# Substitutions in a minibinder against a DUF1905 domain-containing protein

Target, a DUF1905 domain-containing protein from Actinomycetota: MTEDDVSESWPLLGDPHEVTGFIEPMVWGRSRYTVLRVPASLVAAAEEAATRRVAGRLEDVAVNLALTRAPVIDDTFVWAGSSLLRRLRLETGDPVTGWLAPVDPDEVPVPDDLAEALAAAGLRERWDLQPPATRRRQLVPVDGAGTAATRARRIEALLRSL

Starting minibinder, 82 residues: SKKKEEAYKEAEKIFKDMTTQEDLTKEEIEKVKDILKRLKEALAKGDLAKVLELLFEMAGVIFPGSNDYHEEMQEIYDKLVA

The two are predicted to dock like this:
């Protein structure tokens, strides 16, 4: 799995930057989060490319993530919540190795079965008019479905929300 | 004032969209409703630091750790402070 595999899904807007770090807890308000701090060089590259979206590989798993800042932490980070940690097979405190590069935040690939369902319902244009962040959020339950039956149900629910 | 109302309405819409797409527990739904109430209060006070905290708290309750849920909340905040 290489840069080429990632760039086929998300065109890179800059060079890959090595990411090495740990899955860290972050307490903020009433909540306890898990995050991965990213190098300042990546942040500068993303800023130069006018994007906060980065993609690459963490532990040999293709990822597409948003750079985030918060007042309780000095460094820029990405959220490393339960769905990402499960894909990476990591836990709080574990080391992480990989690379990330800035990418076009407007690139939100649509799975074939969702694309077919949208077309059949006449809803592709309504889907495309939503902001990219909304489209990415709506894909999360579909991508996370563990069975075909669950996935089909979640696609149907997505269509009803349009 | 108009920016504040728009930010609240956008956050509320995301919550409603999530409840149509996911089987949230009754406990999770009540937490998000409480967060929305506190968000409205923080917006009325102009407490932008609390607004950002609450937007991320809401994303974290529903789908903890998904960048895409937090990204949408970040966009609401960015529009408010632009």

One side of the target site offered the aromatic residues Trp28, Tyr33 and Trp79, with Arg30, Arg52 and Arg53 adding positive charge. The other was helical, mixing Arg136, Arg137 and Arg160 with nonpolar Val140, Pro141 and Ala157. All structures and outcomes here were computed predictions, not laboratory measurements.

## 1. Phenylalanine 56 to leucine

This variant was predicted to bind the target far worse than the starting design, the first parent sequence. In helix 4, Phe56 had rested against target Trp28, Thr68 and Trp79. Leucine still reached the tryptophans but lost Thr68, and backbone hydrogen bonds to target Tyr33 disappeared. The shorter, branched side chain may have seated the helix poorly.

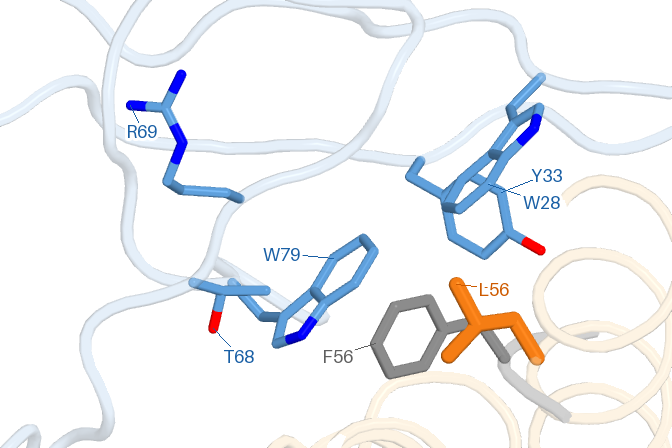
Phenylalanine 56 (gray) to leucine (orange), with target residues including Trp28, Tyr33, Thr68 and Trp79 in blue. Throughout, dashed lines are the polar contacts of just the one model drawn; the discussion ignores those that don't recur across predictions.

## 2. Histidine 70 to proline

With this substitution, the complex was expected to form less readily. Both residues touched target Trp79, but binder Asn67 lost its contact with that ring. Proline lacks a backbone amide hydrogen and may have distorted helix 5.

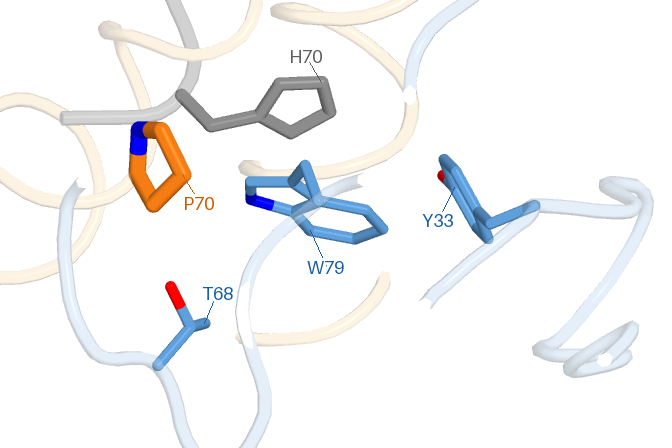
Histidine 70 to proline, beside target Tyr33, Thr68 and Trp79.

## 3. Histidine 70 to leucine

The leucine variant was predicted to bind far less avidly than the parent sequence. Contact with target Trp79 survived, while binder Asp68 lost its salt bridge to target Arg53. Merely touching Trp79 seemed insufficient, so histidine's flat, polar ring may have mattered.

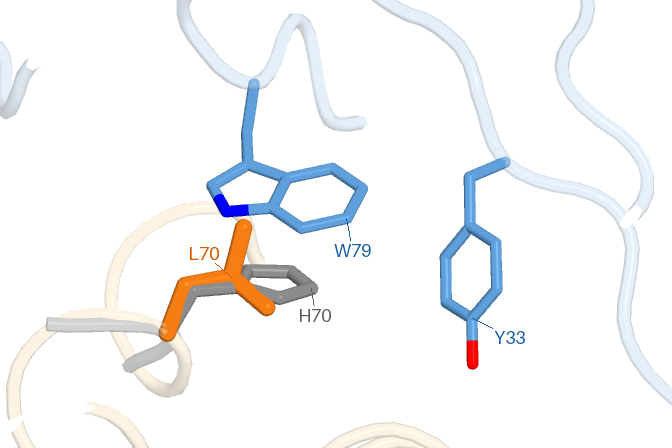
Histidine 70 to leucine, beside target Tyr33 and Trp79.

## 4. Aspartate 17 to tryptophan

Against the parent sequence, this substitution produced much looser predicted binding. The loop aspartate had no stable partner, whereas tryptophan lay against target Arg137 and Gln138. Binder Phe56 lost target Thr68 and binder Glu72 lost target Ala133, suggesting that the bulky ring fitted at the expense of the existing interface.

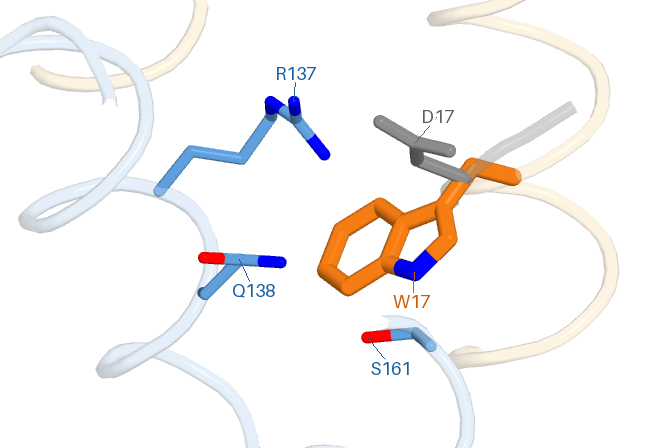
Aspartate 17 to tryptophan, near target Arg137, Gln138 and Ser161.

## 5. Glutamate 72 to leucine

Leucine here neither helped nor hurt modelled binding appreciably, and it was not kept. In helix 5, Glu72 had touched target Ala133, hydrogen-bonded to Thr134 and formed a salt bridge with Arg137. Leucine only leaned on Arg137, but the pose shifted and binder Phe63 reached target Val140, which may have compensated.

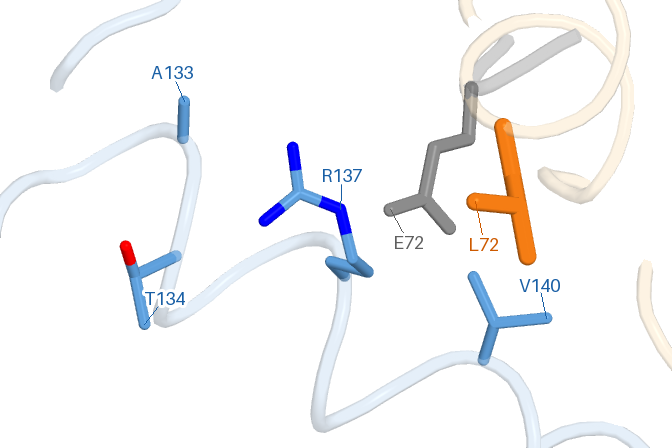
Glutamate 72 to leucine, with target Ala133, Thr134, Arg137 and Val140.

## 6. Glutamate 53 to glutamine

The prediction for this variant suggested far poorer binding. Like glutamate, glutamine on helix 4 touched target Trp28 and Gly29, so its own contacts did not explain the drop. The two are nearly identical in shape, which pointed to the loss of negative charge near target Arg30.

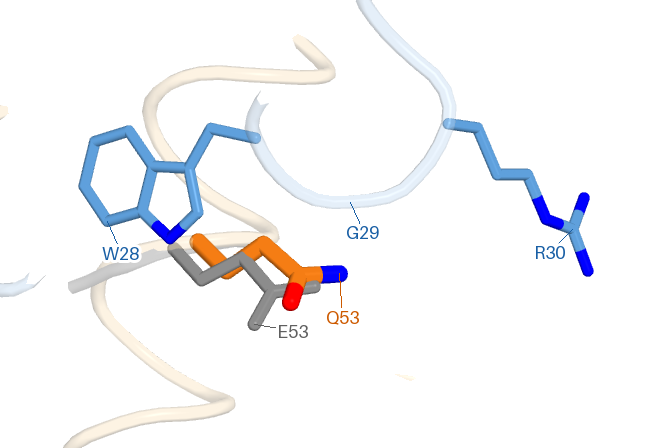
Glutamate 53 to glutamine, beside target Trp28, Gly29 and Arg30.

## 7. Serine 66 to phenylalanine

This variant was predicted to bind the target much worse. The loop serine had only grazed target Val140, and phenylalanine settled against it. The contacts left the loss unexplained, although the loop may have needed a small or polar residue to hold its shape.

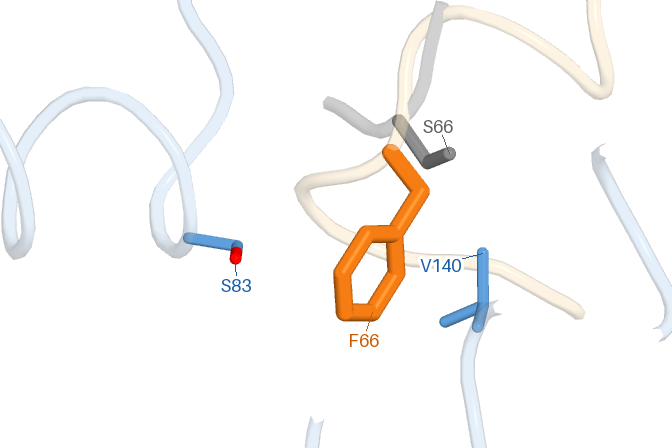
Serine 66 to phenylalanine, near target Ser83 and Val140.

## 8. Asparagine 67 to valine

With valine here, the complex was expected to form less readily. Asn67, early in helix 5, had contacted target Leu65 and Trp79, and valine retained only Trp79. Its shorter reach and branching close to the backbone probably suited this spot less well.

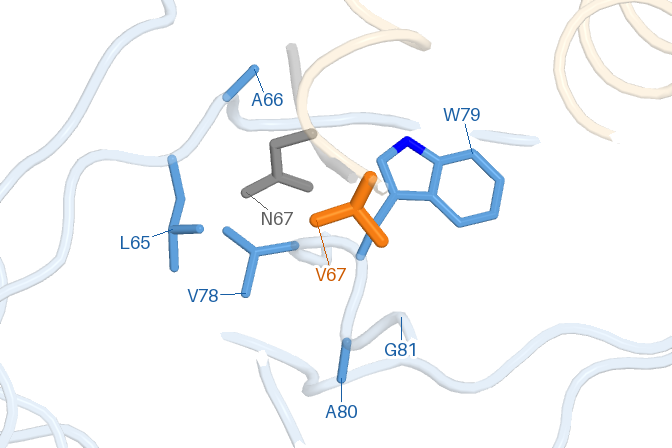
Asparagine 67 to valine, among target residues including Leu65, Ala66 and Trp79.

## 9. Glutamate 53 to histidine

The histidine variant was predicted to bind much less avidly than the parent sequence. Glutamate had sat against target Trp28 and Gly29, but this variant could not be placed reliably, so its contacts were unknown. Mostly neutral histidine, like glutamine, would have removed the negative charge.

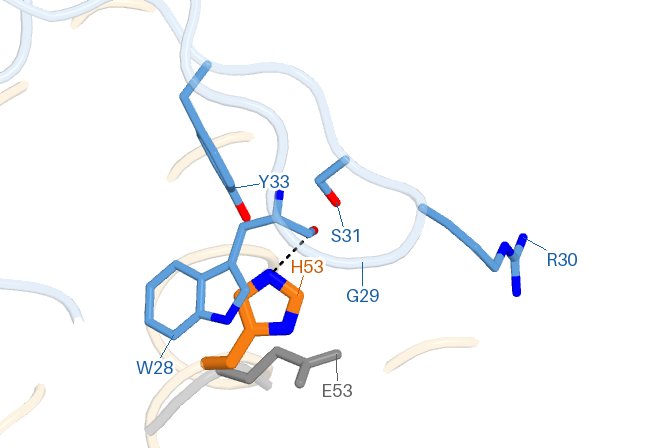
Glutamate 53 to histidine, with target residues including Trp28, Gly29 and Arg30.

## 10. Glutamate 53 to alanine

Compared with the parent sequence, alanine produced far looser computed binding. Again, no dependable pose emerged. An amide, a ring and a methyl group had all fared badly, which implicated charge more than size.

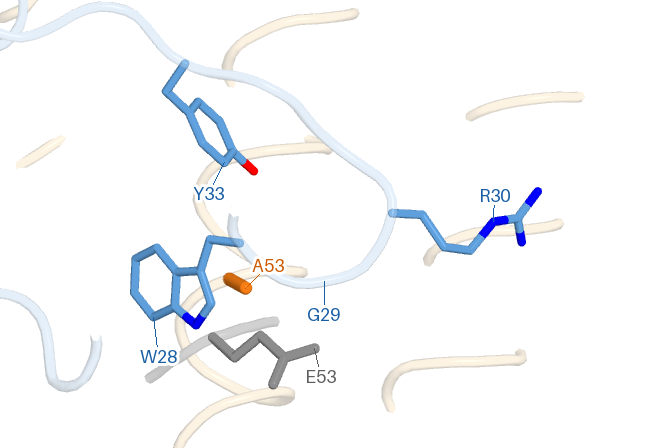
Glutamate 53 to alanine, with target Trp28, Gly29, Arg30 and Tyr33.

## 11. Aspartate 23 to valine

This substitution helped predicted binding, and the variant became the parent sequence. Asp23 in helix 2 had made no lasting contact, whereas valine met target Pro141. Binder Ile14 also reached target Arg137, binder Gln21 touched target Ala157, and binder Glu22 formed a salt bridge with target Arg160. A small nonpolar side chain probably let helix 2 approach the target's helices without burying a carboxylate.

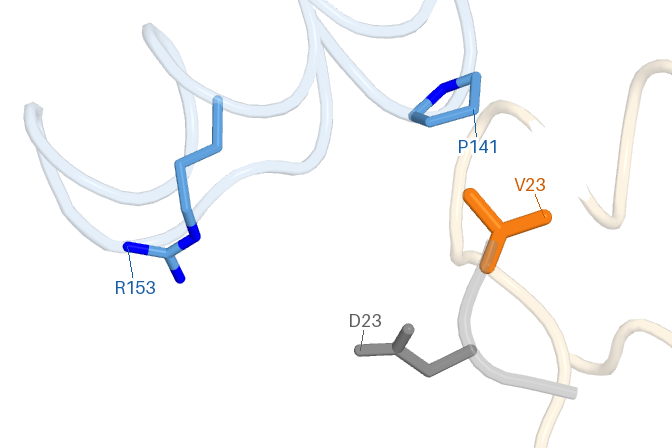
Aspartate 23 to valine, near target Pro141 and Arg153.

## 12. Phenylalanine 56 to methionine

Modelling suggested essentially unchanged binding, and Phe56 stayed. Of phenylalanine's target partners, methionine kept only Trp28, while binder Phe63 gained target Pro141. Leucine had retained more yet fared far worse in the earlier parent sequence. Methionine's flexibility or the added support from helix 2 might have accounted for the difference.

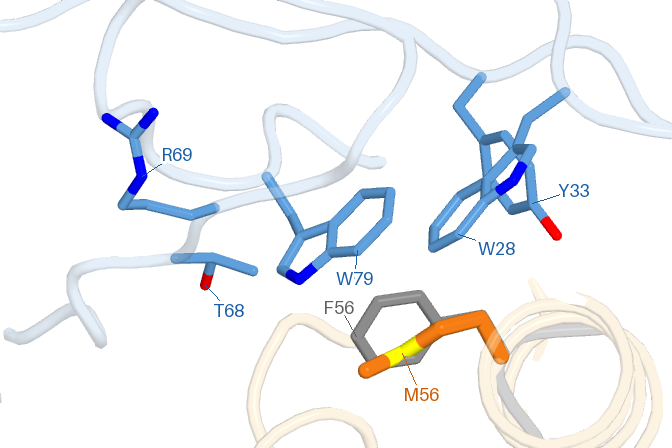
Phenylalanine 56 to methionine, with target residues including Trp28, Tyr33 and Trp79.

## 13. Tyrosine 69 to valine

This variant was predicted to bind better and became the parent sequence, retaining Val23. Tyr69 in helix 5 had by then lost its original contacts with target Arg137 and Val140. Valine regained Arg137, and binder Phe63 met target Pro141. Binder Gly65 and Asn67 also hydrogen-bonded to the backbone of target Gly81 and Ala66, respectively. Removing an idle ring may have let the neighbouring loop sit closer.

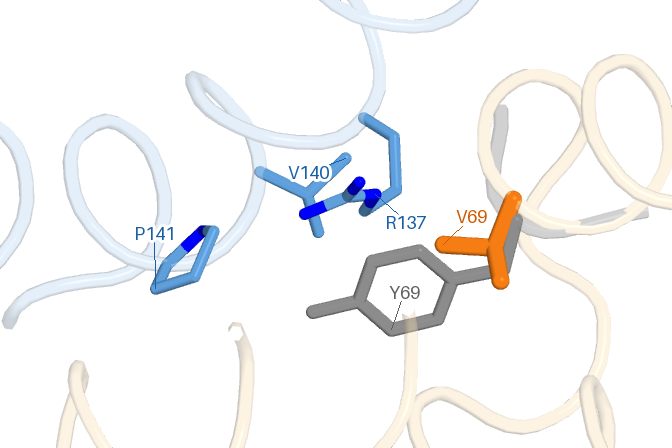
Tyrosine 69 to valine, beside target Arg137, Val140 and Pro141.

## 14. Methionine 18 to proline

With this substitution, the complex was expected to form more readily, and Pro18 joined the parent sequence. Methionine had only brushed target Arg137 and Pro141, whereas proline nestled against Ala157, Arg160 and Ser161. Binder Asp17 gained a hydrogen bond to target Gln138, and binder Thr19 contacted target Gln138 and Leu158. Proline is well tolerated at the start of a helix, and here it may have fixed helix 2 in a useful orientation.

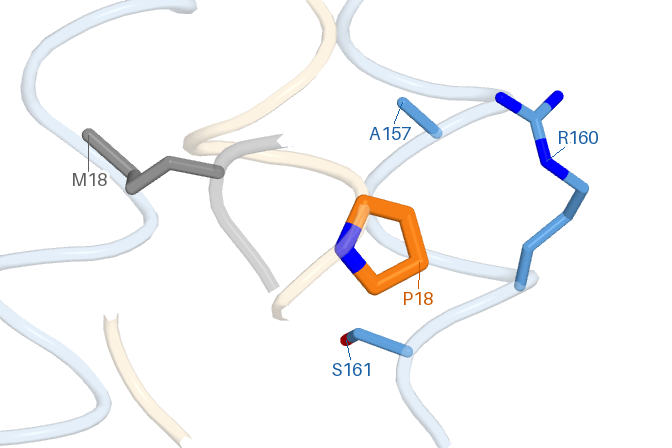
Methionine 18 to proline, with the old binder laid onto the new pose beside target Ala157, Arg160 and Ser161.

## 15. Glutamate 72 to tyrosine

The tyrosine variant was predicted to bind less avidly than the parent sequence. It still touched target Ala133, Thr134 and Arg137, but without glutamate's hydrogen bond and salt bridge. Binder Asp34 also lost its salt bridge to target Arg30. Leucine had earlier given up glutamate's polar bonds at no clear cost, so ring bulk or the changed parent sequence may have been responsible.

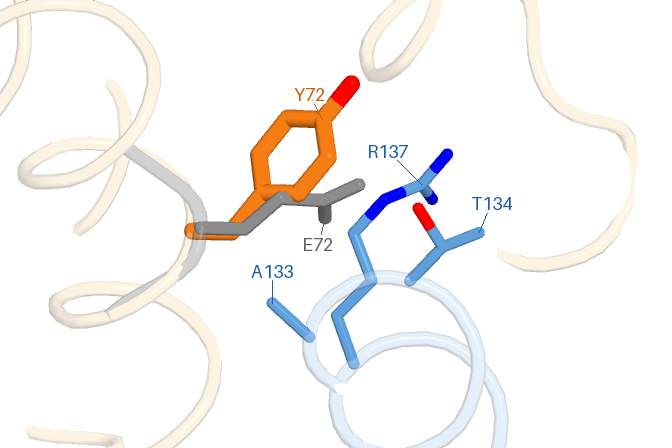
Glutamate 72 to tyrosine, beside target Ala133, Thr134 and Arg137.

## 16. Glutamate 53 to aspartate

Against the parent sequence, aspartate produced roughly equivalent predicted binding, and Glu53 was retained. Both acids touched target Trp28. Aspartate was the only tolerated replacement tried here, supporting a role for negative charge, though it was tested in a later parent sequence.

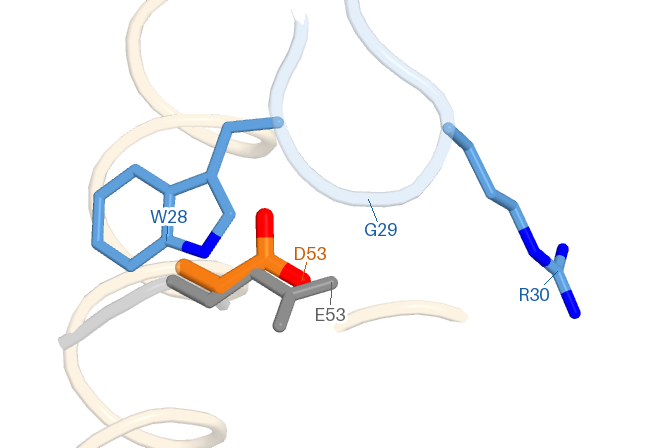
Glutamate 53 to aspartate, beside target Trp28, Gly29 and Arg30.

## Final design and target preferences

The best variant combined methionine 18 to proline, aspartate 23 to valine and tyrosine 69 to valine. It ranked far above the start, with a confidently predicted interface.

Final sequence: SKKKEEAYKEAEKIFKDPTTQEVLTKEEIEKVKDILKRLKEALAKGDLAKVLELLFEMAGVIFPGSNDVHEEMQEIYDKLVA

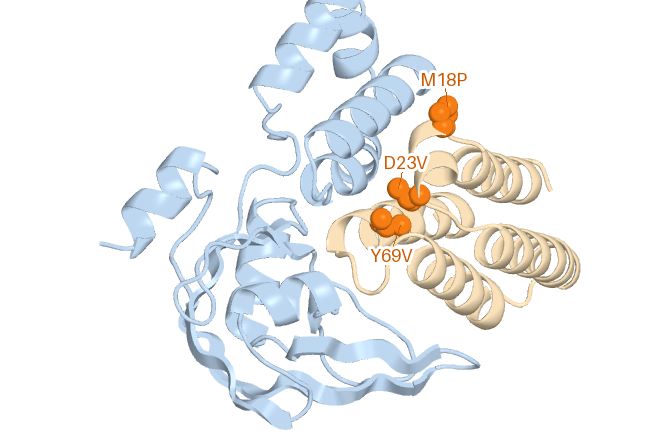
The final complex, with the target pale blue, the binder pale orange and the substituted side chains as orange spheres.

Around the target's aromatic residues, the predictions favored binder Phe56 (methionine was tolerated), Asn67, His70 and an acid at position 53. Binder Glu22, Asp34, Asp68, Glu71, Glu72 and Asp78 paired with target arginines, although only Glu72 among these was varied, and it tolerated leucine in the starting design. Against the target's helices, the predictions favored compact nonpolar side chains: binder Pro18, Val23 and Val69.

They disfavored neutralizing binder position 53, leucine at 56 or 70, valine at 67 and proline at 70. They also disfavored the large aromatic residues tried at 17, 66 and 72, even though each touched the target.